# Fitting a Helical Minibinder to a DUF222 Domain Protein

## The starting design

The binder is a 91-residue helical minibinder, and the target is a DUF222 domain-containing protein from *Kineococcus radiotolerans*; the sequence used may be only one domain of it.

Target sequence: MPVRQAERVTDEDVPPDVATYQHHLQQLRSVDTDHDHAALTAALNDPDQLAGDAAAVDHLDRVAAQHSSAASFTAWLRQHEDLFPADSYCHHRAQQWLTLKHLQQNPQTPLSLAELDDWTQRQLSHHSDSPPHLRALADSGRTRRIRPLAQARLGQL

Starting design: MEKLRKIVEENKDNPPALGRKLAEYINSLADEGDIELVREIAKLLIERLKKINIKVALLALLQAEKEALEDGLVDAVSVIKEAYIEYKKSQ

Every structure here is a computer model, and every verdict on binding is a prediction made from such models, not a laboratory measurement.

The starting design met the target mainly through helices 2 and 4. Near the end of helix 2, the binder's D31 and E32 formed salt bridges with the target's R122 and R144, and D34, in the loop that follows, also paired with R144. On helix 4, the binder's E67 bridged the target's R93 and R122, D71 bridged R122 and R145, and K66 paired with the target's D61. Nonpolar contact was thinner: the binder's L59 lay against the target's L50, L73 touched R145, and Y84 on helix 5 rested on the target's P15. One blemish was the binder's D31, which sat near the target's D118, a residue of the same charge.

Each round below tested one or more swaps on the running best, the best design found up to that point.

## Round 1: L62F/L69K

Two helix 4 leucines were changed together, L62 to phenylalanine and L69 to lysine. The pair was predicted to be tolerated, with no real change, so the starting design remained the running best. L62 had made only slight contact with the target's P15, whereas F62 lay against the target's V14, P15 and Y21. Residue 69 had no steady target contact before or after. The binder's K66 also gained a salt bridge with the target's D58. The contacts do not explain why these additions brought no predicted benefit.

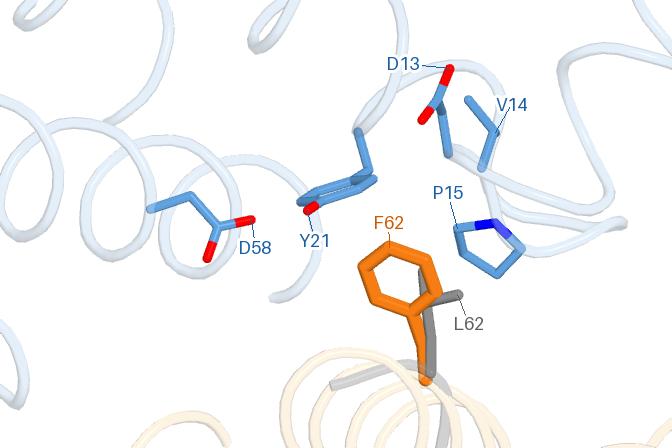
L62F, with the old side chain in gray, the new one in orange and target residues, including V14, P15 and Y21, in blue. In every panel, a dashed line is a polar contact in that particular model; some don't hold up in repeat predictions, and the text doesn't count them.

## Round 2: L62E

The same helix 4 position was next given a glutamate. The modelled interface deteriorated, and the starting design stayed the running best. The leucine's light contact with the target's P15 gave way to a side chain that the model could not place with confidence. A likely reason is that a charged group gains little beside a nonpolar proline.

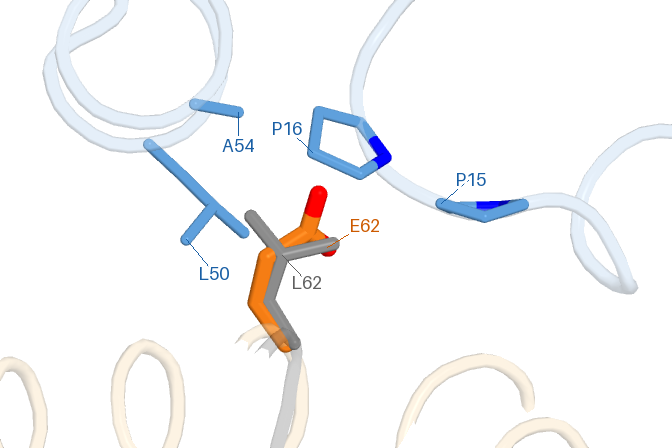
L62E beside the target's P15, P16, L50 and A54.

## Round 3: P16R/L59Y/Q63R

Three swaps were made at once: P16R on helix 2, and L59Y and Q63R on helix 4. The modelled interface improved greatly, and the triple variant became the running best. P16 had no steady target contact, but R16 packed against the target's Q49 and D53 and formed a salt bridge with D53. L59 had touched only the target's L50; Y59 kept that contact, added A51 and A54, and hydrogen-bonded to the backbone of D17. Q63 had only brushed the target's Y89 and R93. R63 packed against V57 and Y89, hydrogen-bonded to Y89 and made a salt bridge with D61, despite lying near the like-charged R93.

The binder also shifted on the target. Its E24 gained a hydrogen bond to the target's H92, while D71 lost one to H126. The new arginines probably suited the acidic residues they met, but the three swaps were not separated here, so none can claim the gain.

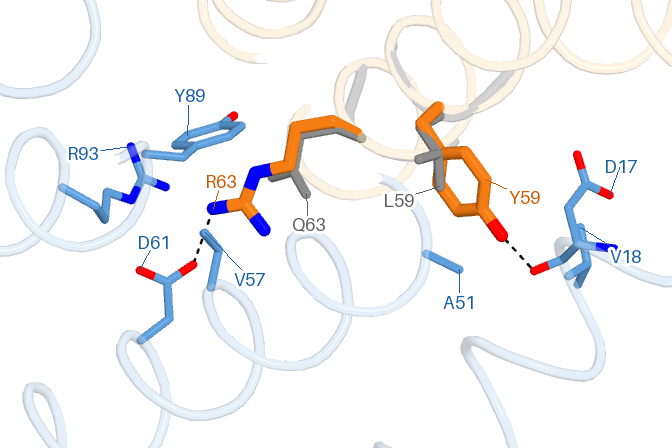
L59Y and Q63R among the target's D17, A51, V57, D61 and Y89.

## Round 4: L62F

Phenylalanine returned to position 62, this time alone and in the new running best. Here it was predicted to be strongly damaging, and the swap was not kept. L62 had been packing on the target's Y21; F62 touched both P15 and Y21. Around it, however, the binder's K55 lost contact with the target's D48, Y59 lost A51, and R63 lost its salt bridge with D61. The larger ring may have disturbed its neighbors, costing more than its own contacts returned.

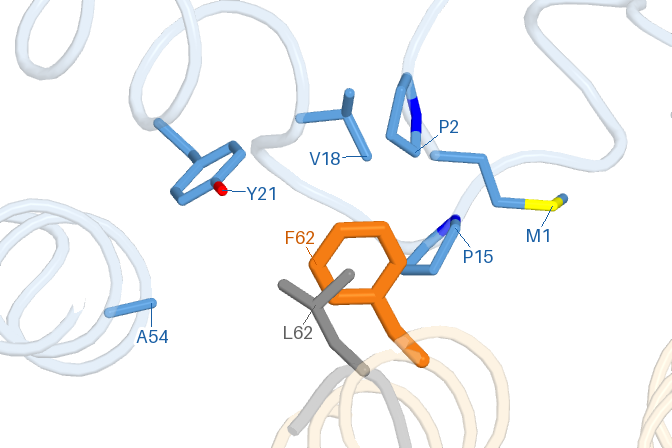
L62F near the target's P15, V18 and Y21.

## Round 5: R20I/E32W

This round changed two helix 2 residues, R20 to isoleucine and E32 to tryptophan. The modelled interface deteriorated sharply, leaving the running best unchanged. R20 had packed on the target's Y89 and H92, and I20 kept only Y89. E32 had packed on the target's T143, formed a salt bridge with R144, and hydrogen-bonded to R144 through both its side chain and its backbone. W32 packed on T143 and R144 and kept the backbone bond, but an uncharged ring cannot replace the salt bridge. That loss probably mattered, though the pose also shifted and the two swaps cannot be judged separately.

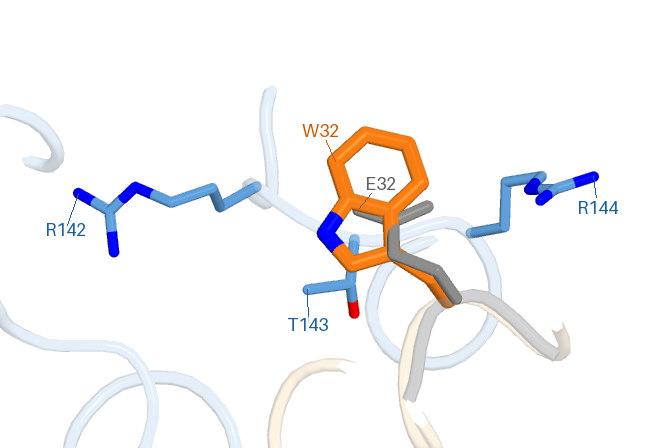
E32W facing the target's R142, T143 and R144.

## Round 6: E32Q/K66R

A gentler change at position 32, glutamate to glutamine, was paired with K66R on helix 4. The combination was predicted to be damaging, though less severely than the previous one, and the running best stood. Q32 preserved the packing on the target's T143 and both hydrogen bonds with R144; only the salt bridge disappeared. R66 kept K66's packing on the target's D58 and its salt bridges with D58 and D61, but now lay near the like-charged R93. Lost attraction at 32 and added repulsion at 66 are both plausible causes, and this round cannot divide the blame.

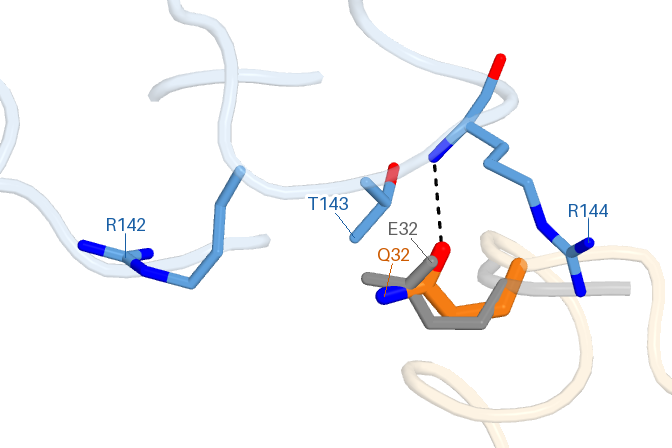
E32Q facing the target's R142, T143 and R144.

## Round 7: P15A/R63M

The binder's own P15, on helix 2, became alanine while R63 on helix 4 became methionine. Together they were predicted to be strongly damaging, and the running best was retained. Residue 15 made only slight contact with the target's L50 in either form. M63 still packed on the target's V57 and Y89 and added A54, but it lost the salt bridge with D61 and the hydrogen bond to Y89. Methionine is uncharged and could not replace those polar links, which may account for much of the decline, although P15A was not tested alone.

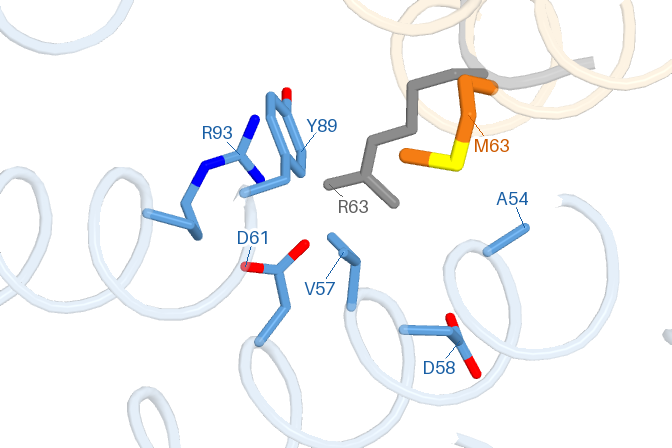
R63M among the target's A54, V57, D61, Y89 and R93.

## Round 8: R48A

R48, on helix 3, was shortened to alanine. The modelled interface deteriorated, so the swap was dropped. Neither side chain had a steady contact with the target, so direct contact does not explain the result. The changes appeared elsewhere: the binder's R20 and E24 lost their contacts with the target's H92, and D31 no longer packed on R122. The effect may have been indirect, but the model does not show how.

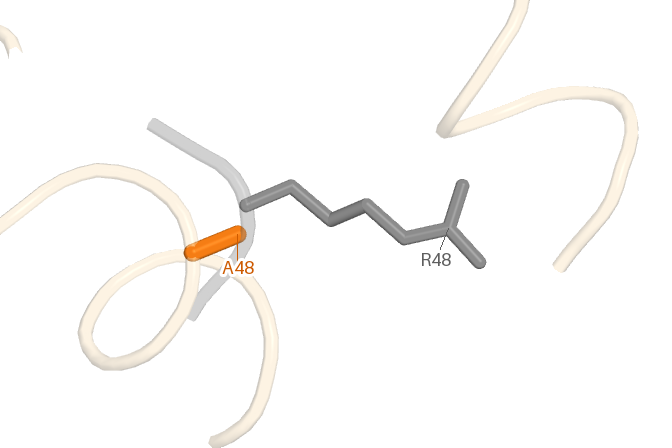
R48A on helix 3, with no target residue close enough to be drawn.

## Round 9: E32L

At position 32, leucine replaced glutamate, this time as a single swap. It was predicted to be strongly damaging, and the running best did not change. The glutamate's packing on the target's T143 and its salt bridge and hydrogen bonds with R144 gave way to a side chain with no confident placement. Leucine has neither charge nor polar groups to offer an arginine, which fits the predicted loss.

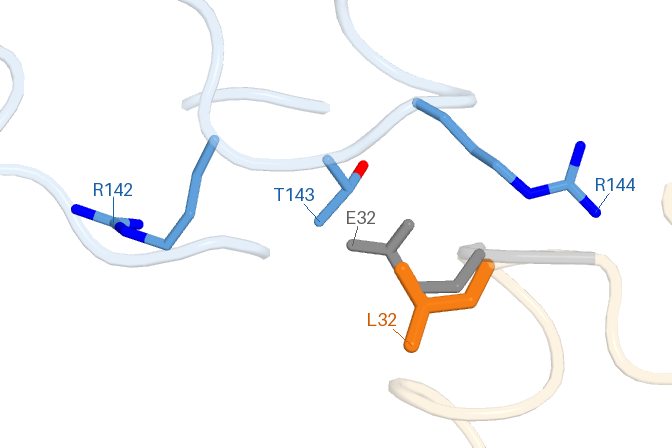
E32L facing the target's R142, T143 and R144.

## Round 10: R63K

R63 was exchanged for lysine, so the positive charge was preserved. Even so, the modelled interface deteriorated greatly, and the arginine stayed. K63 made a salt bridge with the target's D58, but the packing on V57 and Y89, the hydrogen bond to Y89 and the salt bridge with D61 were all gone. Positive charge alone was evidently not enough in the model; arginine's larger, flatter end group probably helped it serve several neighbors at once.

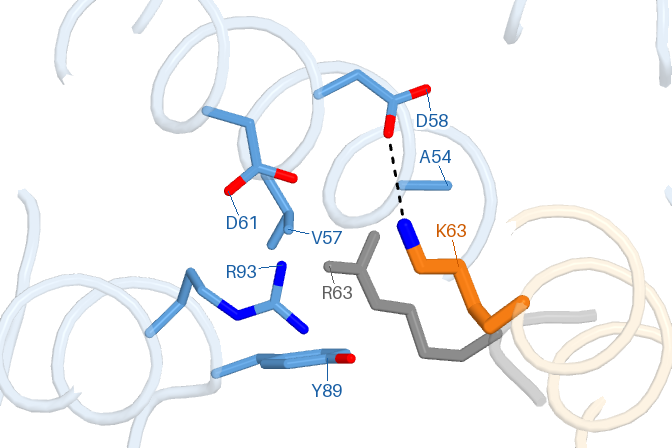
R63K among the target's V57, D58, D61, Y89 and R93.

## Round 11: E32T

Threonine, small and polar, was placed at position 32. This was predicted to be strongly damaging, and E32 remained in the running best. Only the backbone hydrogen bond to the target's R144 survived; the side chain's hydrogen bond, its salt bridge and the packing on T143 did not. Nearby, the binder's D31 lost its salt bridge with the target's R145, and D34 lost its own with R144. Threonine is polar but uncharged and shorter than glutamate, so it was probably a poor partner for R144.

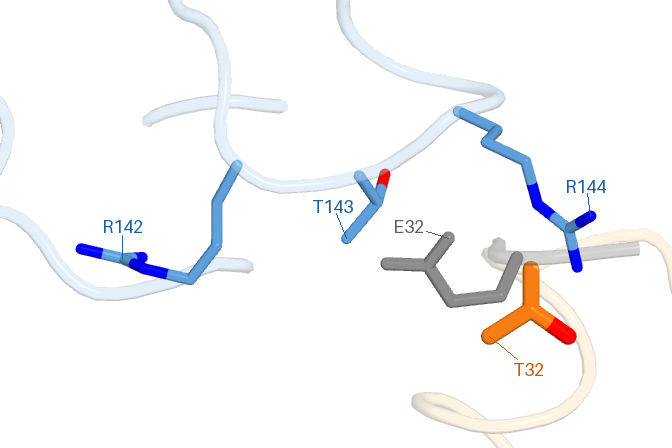
E32T facing the target's R142, T143 and R144.

## Round 12: L58I

On helix 4, L58 became isoleucine, a side chain of the same size but different branching. The modelled interface improved, and L58I joined the running best. L58 had packed on the target's D17, while I58 packed on P15. Elsewhere the binder's D71 regained a hydrogen bond to the target's H126 and Y87 packed on P16, but E24 lost its bond to H92 and D71 its packing on R145. Contact with a proline suits a nonpolar side chain, yet with gains and losses so mixed, the contacts explain the improvement only in part.

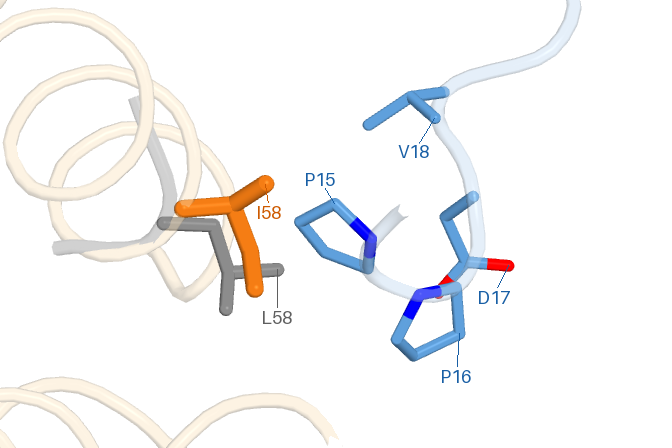
L58I near the target's P15, P16, D17 and V18.

## Round 13: L62F

With I58 now in place, phenylalanine was tried again at position 62. It was predicted to be strongly damaging, and L62 was kept. F62 held the leucine's contacts with the target's P15 and Y21 and added V18. The binder's R63 and K66 even gained salt bridges with D58. Against this, I58 moved from P15 to D17, Y59 lost V18, and D31 lost a hydrogen bond to T143. As before, the bulkier ring may have upset the packing of its neighbors.

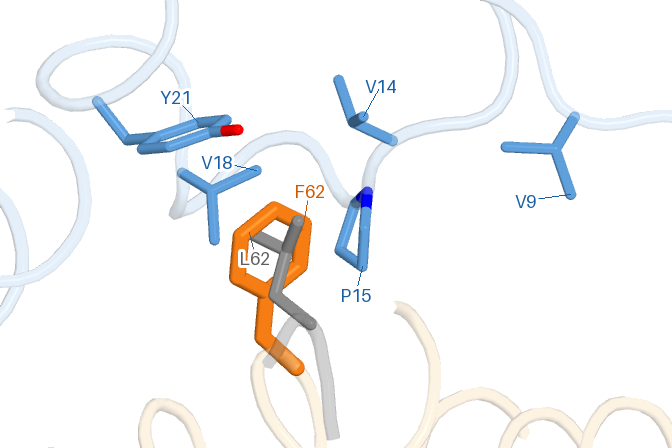
L62F near the target's V14, P15, V18 and Y21.

## Round 14: G19Q/K66G

Two changes came together: G19 on helix 2 gained a glutamine side chain, and K66 on helix 4 lost its side chain to glycine. The pair was predicted to be advantageous and became the running best. G19 had no steady target contact, whereas Q19 packed on the target's L50 and Y89. K66 had packed on D58 and bridged D61; G66 made only slight contact with R4. The binder's Y84 also gained a hydrogen bond to the backbone of D13. New contact from Q19 may have outweighed the lost salt bridge, but neither swap was tested alone.

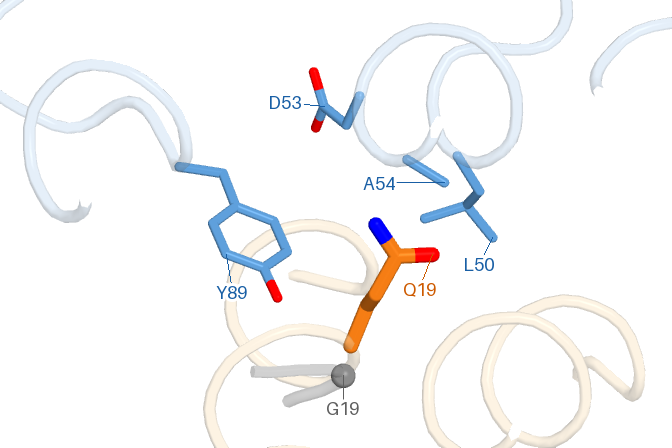
G19Q near the target's L50, D53, A54 and Y89.

## Round 15: K88L

Helix 5 was altered at K88, which became leucine. The modelled interface deteriorated greatly, and the swap was rejected. K88 had packed on the target's P16 and hydrogen-bonded to the backbone of D11 and V14. L88 instead packed on D17, V18 and Y21, in a different overall pose. Leucine cannot make a side-chain hydrogen bond, so losing those links probably contributed.

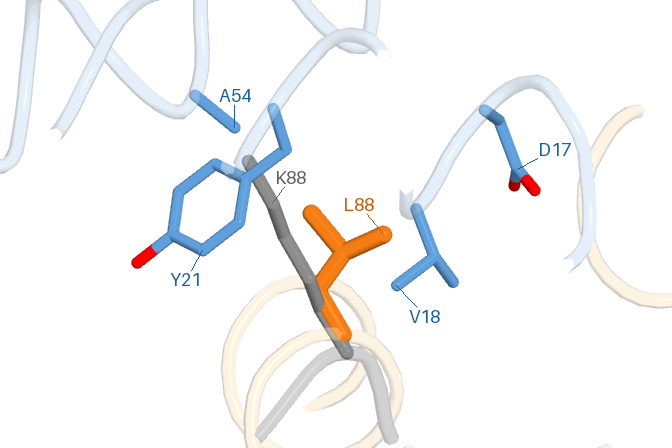
K88L near the target's D17, V18, Y21 and A54.

## The final design

The best design was therefore the running best from round 14, carrying P16R/G19Q/L58I/L59Y/Q63R/K66G. Its interface was predicted to be far better than that of the starting design, and was modelled with confidence.

Final design: MEKLRKIVEENKDNPRALQRKLAEYINSLADEGDIELVREIAKLLIERLKKINIKVAIYALLRAEGEALEDGLVDAVSVIKEAYIEYKKSQ

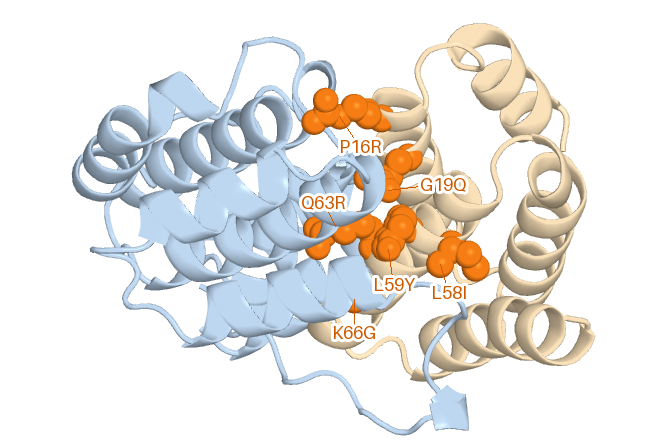
The whole final complex, with the target in pale blue, the binder in pale orange and the side chains that differ from the start as orange spheres.

## What this target wants from a binder

The predictions favor a binder that matches charge at two places and fits closely between them. At position 32, they favor glutamate, facing the target's T143 and R144. Leucine and threonine each failed there alone, and glutamine and tryptophan failed in pairs. The binder's D31, E67 and D71 also meet target arginines, but were never varied.

At position 63, arginine is favored for reaching the target's D61, Y89 and V57 together. Lysine alone was much worse, and methionine fared badly alongside P15A. R16, which pairs with the target's D53, and Y59, which packs around L50, A51 and A54, arrived with R63 in one successful trio, so their separate worth is unknown.

Around the target's P15 and Y21, the predictions favor modest nonpolar side chains: isoleucine at 58 and leucine at 62. Glutamate at 62 was worse, and phenylalanine, tolerated early beside L69K, was strongly damaging once Y59 and R63 were present. More contact is not always better contact.

K88 is best left able to hydrogen-bond to the target's backbone at D11 and V14. R48 also merits keeping, though its role is unexplained. Q19 and G66 are favored as a pair only. The main things to avoid are uncharged replacements for E32 or R63, extra bulk at 62, and the assumption that residues without target contact can be changed freely.